The target was the Tsr0549 protein from Thermosynechococcus, possibly just one domain of it.

Target sequence: MSIQLSKRRECGGTWVVDVDLGRSPTAEELATLAQRYGGRCRQFQQLVWLDLPSGRITASLRLSRLTMRLGDKTLEAAIIADLQQLAEGAVVTCGMDV

Starting antibody Fv, numbered sequentially along each chain: VH: QVQLKESGPGLVAPSQSLSITCTVSGFSLAESLVHWVRQPPGKGLEWLGVIDLLDVEDYNSALMSRVSISKDNSKSQVFLKMKSLQTDDTAMYYCARLKVGFGPGIVYFDYWGQGTSVTVSS VL: QAVVTQESALTTSPGETVTLTCRSSTGAVTTGHYANWVQEKPDHLFTGLIGGATYRVPGVPARFSGSLIGDKAALTITGAQTEDEAIYFCALIYDDTLVFGGGTKLTVL

Structure prediction before any mutation:
Amino acid sequence: MSIQLSKRRECGGTWVVDVDLGRSPTAEELATLAQRYGGRCRQFQQLVWLDLPSGRITASLRLSRLTMRLGDKTLEAAIIADLQQLAEGAVVTCGMDV
Amino acid sequence: QVQLKESGPGLVAPSQSLSITCTVSGFSLAESLVHWVRQPPGKGLEWLGVIDLLDVEDYNSALMSRVSISKDNSKSQVFLKMKSLQTDDTAMYYCARLKVGFGPGIVYFDYWGQGTSVTVSS
Amino acid sequence: QAVVTQESALTTSPGETVTLTCRSSTGAVTTGHYANWVQEKPDHLFTGLIGGATYRVPGVPARFSGSLIGDKAALTITGAQTEDEAIYFCALIYDDTLVFGGGTKLTVL
Repeated sequence: MSIQLSKRRECGGTWVVDVDLGRSPTAEELATLAQRYGGRCRQFQQLVWLDLPSGRITASLRLSRLTMRLGDKTLEAAIIADLQQLAEGAVVTCGMDV
Repeated sequence: QVQLKESGPGLVAPSQSLSITCTVSGFSLAESLVHWVRQPPGKGLEWLGVIDLLDVEDYNSALMSRVSISKDNSKSQVFLKMKSLQTDDTAMYYCARLKVGFGPGIVYFDYWGQGTSVTVSS
Repeated sequence: QAVVTQESALTTSPGETVTLTCRSSTGAVTTGHYANWVQEKPDHLFTGLIGGATYRVPGVPARFSGSLIGDKAALTITGAQTEDEAIYFCALIYDDTLVFGGGTKLTVL
């Protein structure tokens, strides 16, 4: 149950990371992700935007794919790790990291 | 300065196909939805369809067998294709931006293209 | 297919308050329909005014306001001006479709 990643270039030279979760996310999962990184969600029907301080994630509640447009590689890596845990039904161990 | 501009063929013979290009500037197609709307002479607006940020399309059910919408984010272009045109497809064709703002229910059209005239005539 | 109904024409005078309405054949217009109001001026000039029933699009004059009144969406122009003479369309968004009303021709005399 690994997420799939691909990277592509858009007009103007912006790099974009596409992430396939293997399932559609829920609105609650996306809201929690946005809040964790100091952002806000916008939603219209199945579409969800996560507006973050250094970029944006666009997602759908009916598609397994989402798209990250982030200008911060550390943030990108952190969010990818969170998305991997989300796809696996992550278990949080209190008082333990790693 | 947000702009949308339609470019189409003007005159089309009956039973032929229509292609219209909406070229956008001042915003990213990855951040807004673009709708296609037409207005027959002396009539109101008819929604044709939309393409979203993730390339999901929805169409007017009365027209969905004849209409397709696609886009190319790298060219800032949205495409309307329509087949099997008849004289009652004569209209002004518009593309329009729908934005989703912060807060519940903040969903709005703001900018419209100037439209392109399509006449279906033999 | 839903039908969206508007008054075909209304007349007002400069300085007056006028309200345009928008009804759905499916029942009450709710916040989930995201009612939009769009203005058409001569030479096919379209501009968004209101979205989400109540949100005024940035740059739209404050005299334009949107609301839900009873089972309908409403556009109110408080202190109408002669340049407000136009055709006003409402649009209701459903799950997989969007439907325009027939438009209201507003005359300001």

All structures and binding changes here were computational predictions, not experimental observations.

## Variant 1

The first swap was VH Leu33Ser, at a CDR-H1 leucine that rested against target Phe44, Leu47 and Trp49. When it was modeled, the complex was destabilized. No reliable pose emerged, but serine was probably too small and polar to cover that hydrophobic patch. The starting design remained the current lead.

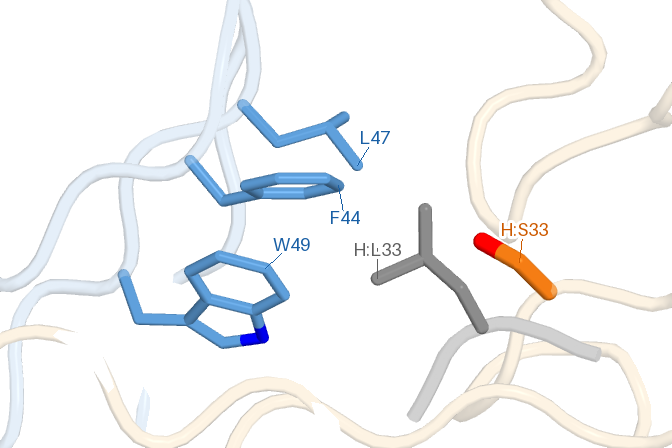
VH Leu33Ser near target Phe44, Leu47 and Trp49, with the old side chain gray, the new one orange and target residues blue. Here and below, any dashes link polar atoms that lie close in one sampled model; the discussion ignores those that don't recur across predictions.

## Variant 2

Next came VH Ala30Phe + Leu54Gly + Val107Ile. Ala30 had grazed target Glu10, Thr58 and Arg69, while Val107 touched Phe44. Leu54 lay against target Ala59, Ser60 and Leu63, with a backbone hydrogen bond to Arg65.

Predicted binding went down, and the set was dropped. The pose was uncertain, and no single swap could be blamed, although glycine necessarily removed Leu54's side-chain packing.

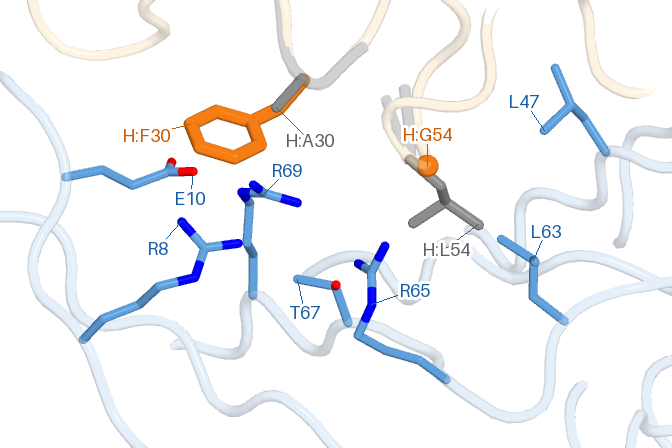
VH Leu54Gly + Ala30Phe, laid onto the earlier pose, near target Glu10, Leu63, Arg65 and Arg69.

## Variant 3

This combined VH Leu33Ile + VH Asp52Tyr + VL Leu98Phe. VH Leu33 had touched target Phe44, Leu47 and Trp49, VH Asp52 touched Leu47, and VL Leu98 made no lasting contact.

The predicted verdict was improved binding, making this the current lead. VH Ile33 kept only target Trp49, but VH Tyr52 reached both Phe44 and Leu47, and VL Phe98 also met Phe44. Elsewhere, VH Glu31 gained target Arg69, VH Leu54 lost Ser60, and VL Tyr94 lost its backbone hydrogen bond to Gln45. Surrounding target Phe44 with aromatic rings plausibly helped, though the swaps shared the credit.

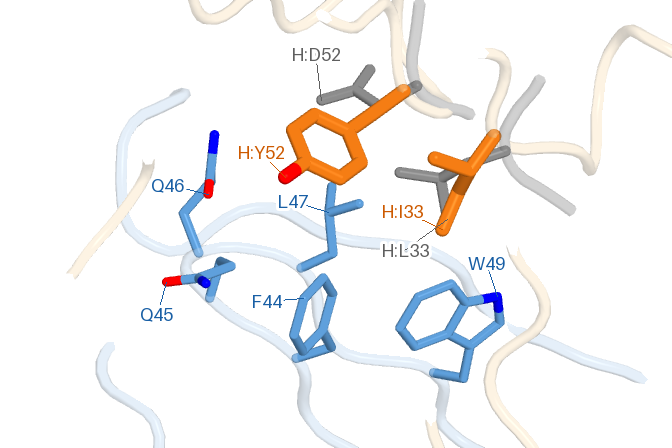
VH Asp52Tyr + Leu33Ile near target Phe44, Leu47 and Trp49.

## Variant 4

VH Val56Ile changed a CDR-H2 residue that touched target Gln46 and Leu63. Modeled binding improved, and the swap joined the current lead. Ile56 held both contacts and added target Leu47, while VH Leu98 eased away from Phe44. The extra carbon probably filled the space beside the target's leucines more snugly.

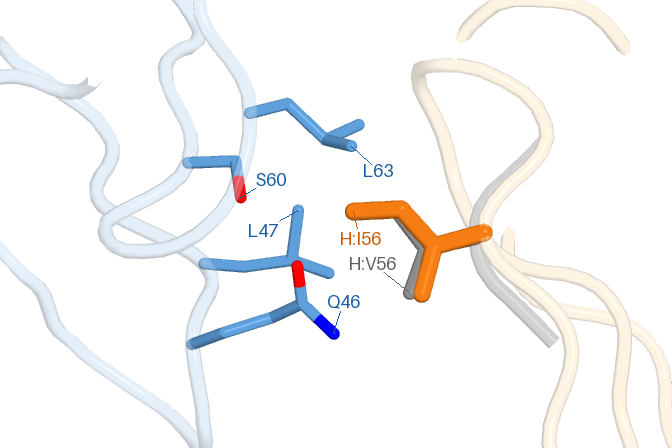
VH Val56Ile among target Gln46, Leu47, Ser60 and Leu63.

## Variant 5

VH Leu98Ile altered a CDR-H3 residue that now only brushed target Phe44. Modeling suggested much poorer binding, so leucine stayed. There was no dependable pose, and so faint a contact hardly explained the loss. Leucine's particular shape may have supported the loop.

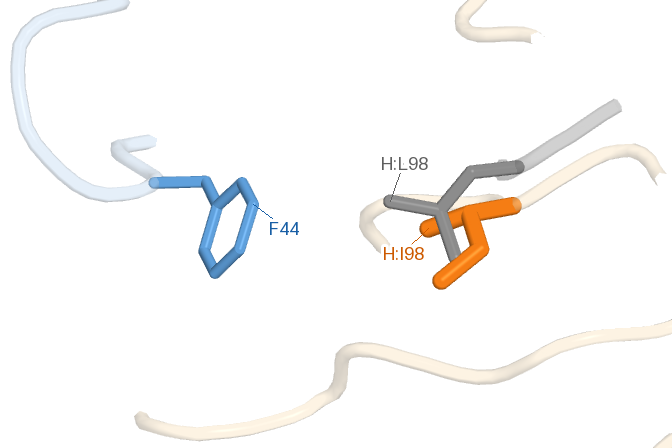
VH Leu98Ile beside target Phe44.

## Variant 6

VH Ile33Trp replaced a side chain lying against target Trp49. It was expected to weaken the complex greatly and was discarded. The model could not place this variant reliably, but the indole was probably too bulky. Together with the serine result, this pointed to a medium-sized hydrophobic residue here.

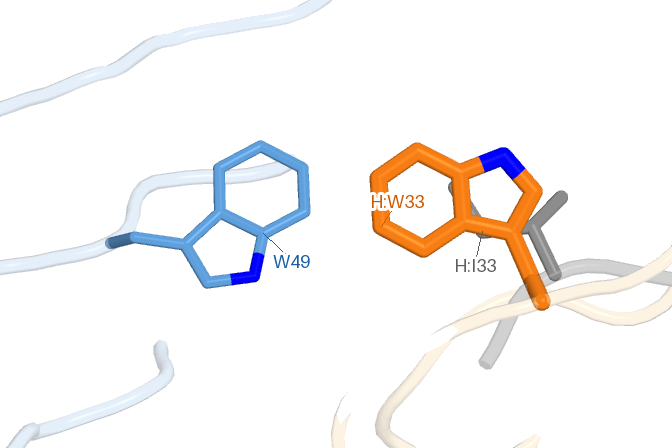
VH Ile33Trp beside target Trp49.

## Variant 7

In CDR-H2, VH Leu53Glu replaced a leucine touching target Trp49 and Thr58. When it was modeled, the complex was strongly stabilized, giving a new current lead. Glu53 preserved both contacts and added a hydrogen bond to Trp49. Its methylenes could apparently still pack while its carboxylate accepted a bond, presumably from the indole NH, which leucine's side chain could not do.

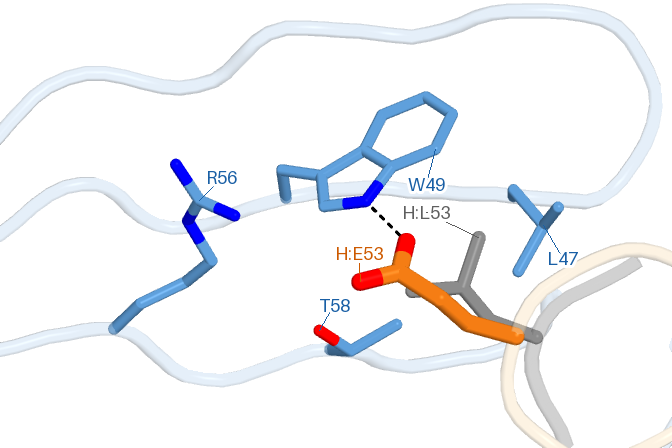
VH Leu53Glu near target Leu47, Trp49, Arg56 and Thr58.

## Variant 8

VH Ile56Val shortened the residue sitting against target Gln46, Leu47 and Leu63. Predicted binding fell, so isoleucine was retained. Valine reached the same residues this time, which suggested that isoleucine's advantage lay in closeness of fit more than in simply reaching Leu47.

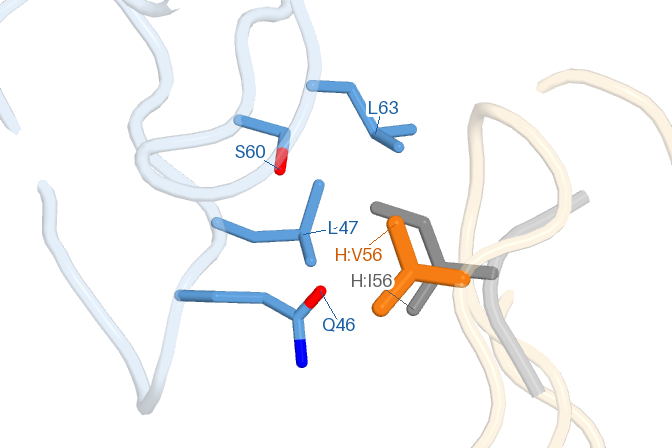
VH Ile56Val among target Gln46, Leu47, Ser60 and Leu63.

## Variant 9

VH Leu98Ala trimmed the leucine at the fringe of target Phe44. The computed verdict was severely impaired binding, and the current lead stood. Ala98 made no stable target contact, and a new salt bridge from VH Glu31 to target Arg69 did not compensate. With isoleucine also faring badly, a structural role for Leu98 looked more likely.

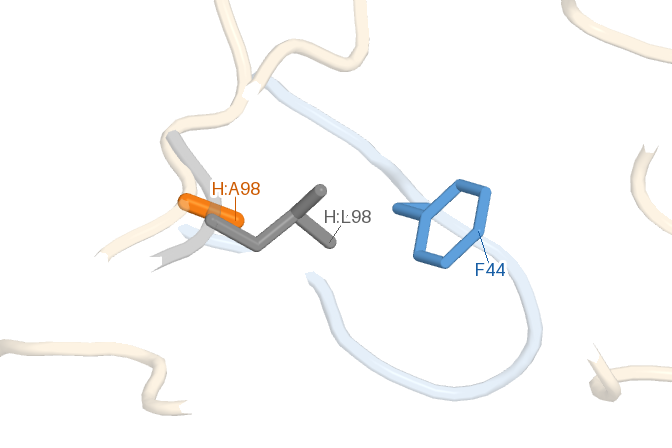
VH Leu98Ala beside target Phe44.

## Variant 10

VH Asp58Ser changed a CDR-H2 residue with no persistent target contact. Modeled binding was essentially unchanged, and the swap was not kept. Serine did not engage the target either, so the lost charge probably mattered little.

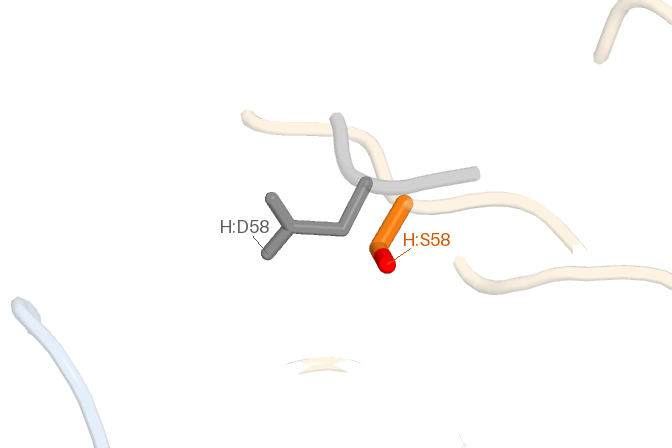
VH Asp58Ser, with no target residue close enough to draw.

## Variant 11

VL Gly32Ser added a side chain in CDR-L1, where glycine had made no regular target contact. Modeling suggested about the same binding, leaving the current lead in place. Ser32 likewise stayed clear of the target and apparently had room.

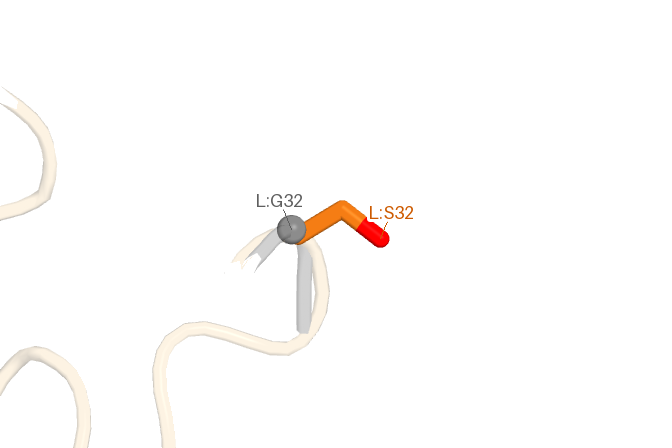
VL Gly32Ser, with no target residue near enough to show.

## Variant 12

VH Leu54Gly was now tried alone. In the current lead, Leu54 touched target Leu47, Thr58 and Ala59 and made a backbone hydrogen bond to Arg65. The swap was expected to weaken the complex sharply and was rejected. No trustworthy pose resulted. Glycine could in principle still make that bond, so lost packing or a floppier loop was the likelier cause.

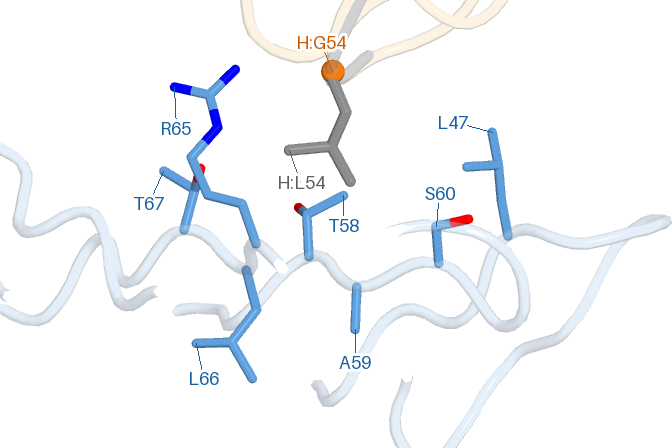
VH Leu54Gly near target Leu47, Thr58, Ala59 and Arg65.

## Variant 13

VH Phe102Arg replaced a CDR-H3 ring that lay against target Arg40, Arg42 and Asp51. When it was modeled, the complex was destabilized, so phenylalanine stayed. Arg102 only skimmed target Arg42 and Asp51 and formed no salt bridge. The target's arginines probably welcomed a flat, neutral ring but repelled another positive charge.

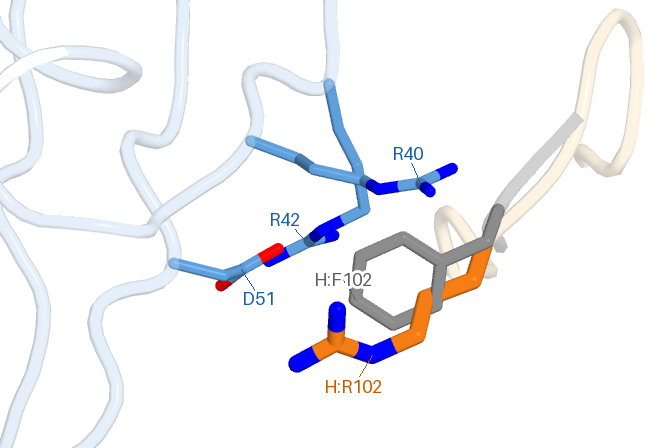
VH Phe102Arg near target Arg40, Arg42 and Asp51.

## Variant 14

This combined VH Glu53Leu + VH Ile56Val + VL Asp96Asn. VH Glu53 had touched target Thr58 and hydrogen-bonded to Trp49, VH Ile56 touched Gln46, Leu47 and Leu63, and VL Asp96 formed a salt bridge with Arg62.

Predicted binding dropped steeply, and none was kept. VH Leu53 added target Leu47 but lost the hydrogen bond, VH Val56 lost Leu47, and VL Asn96 merely grazed Gln45 and Arg62. VH Glu31 gained a salt bridge to target Arg69, and VH Leu54 traded Thr58 for Ser60. Both VH swaps undid earlier gains, so the cost of losing the Arg62 salt bridge could not be separated out.

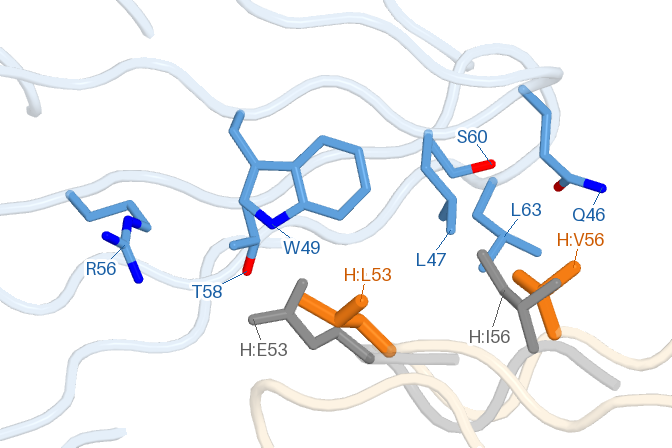
VH Glu53Leu + Ile56Val near target Gln46, Leu47, Trp49, Thr58 and Leu63.

## Variant 15

Here the swaps were VH Leu98Asp + VL Tyr34Leu + VL Asp95Asn. VH Leu98 had brushed target Phe44, VL Tyr34 leaned against it, and VL Asp95 made a backbone hydrogen bond to Gln45.

The predicted verdict was heavily impaired binding, so the current lead held. The pose was unresolved. Placing a charge near target Phe44 and removing a neighboring ring could both have hurt, but neither was tested alone.

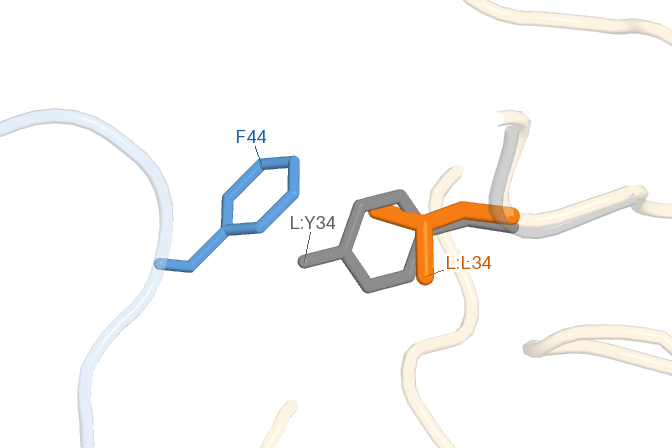
VL Tyr34Leu, laid onto the earlier pose, beside target Phe44.

## Variant 16

VH Ile56Leu shifted the branch point of the side chain touching target Gln46, Leu47 and Leu63. Modeled binding was greatly reduced, and isoleucine stayed. Leu56 kept the target's two leucines but lost Gln46. Since these isomers are equal in size, the site apparently favored isoleucine's branching as well as its bulk.

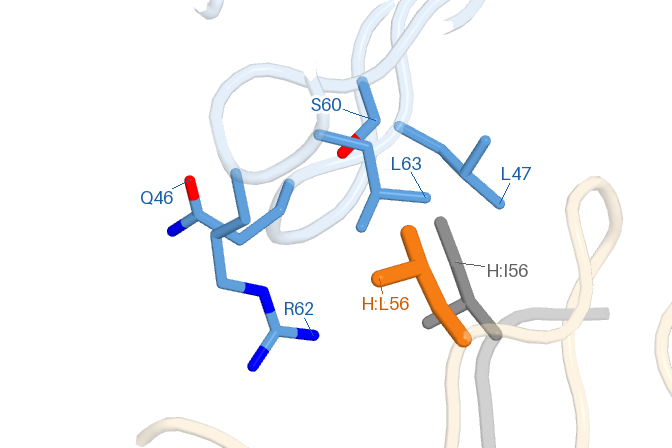
VH Ile56Leu near target Gln46, Leu47 and Leu63.

## The best design

Variant 7 was the best overall, carrying VH Leu33Ile + Asp52Tyr + Leu53Glu + Val56Ile and VL Leu98Phe. It was predicted to bind far better than the start, though its modeled interface was only moderately certain.

Final sequence: VH: QVQLKESGPGLVAPSQSLSITCTVSGFSLAESIVHWVRQPPGKGLEWLGVIYELDIEDYNSALMSRVSISKDNSKSQVFLKMKSLQTDDTAMYYCARLKVGFGPGIVYFDYWGQGTSVTVSS VL: QAVVTQESALTTSPGETVTLTCRSSTGAVTTGHYANWVQEKPDHLFTGLIGGATYRVPGVPARFSGSLIGDKAALTITGAQTEDEAIYFCALIYDDTFVFGGGTKLTVL

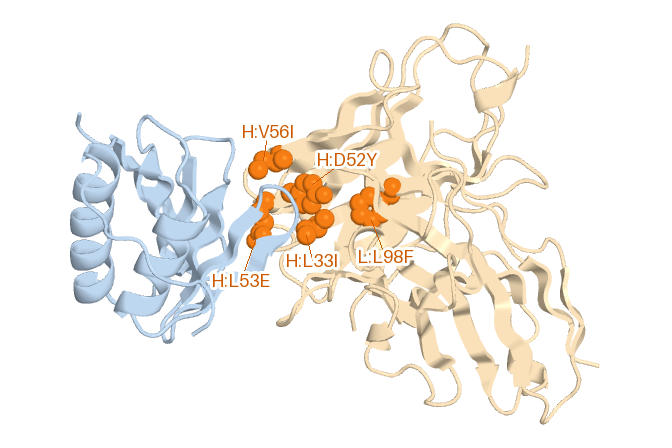
The final complex, with the target pale blue, the binder pale orange and side chains differing from the start as orange spheres.

## What this target wants

The predictions favored hydrophobic and aromatic cover around target Phe44, supplied by VH Tyr52, Val100 and Val107 and VL Tyr34, Ile93 and Phe98. At target Trp49, they favored a medium aliphatic residue at VH 33 and a hydrogen-bonding glutamate at VH 53. Around target Leu47, they preferred leucine at VH 54 and isoleucine at VH 56, while the arginine-rich patch suited VH Phe102.

The best model also held salt bridges from VH Glu31 to target Arg56 and VL Asp96 to Arg62, plus backbone hydrogen bonds to target Arg42, Gln45 and Arg65. Their individual value was not isolated.

The predictions argued against serine or tryptophan at VH 33, glycine at VH 54, valine or leucine at VH 56, and arginine at VH 102. They also favored leaving VH Leu98 alone, even though it scarcely reached the target.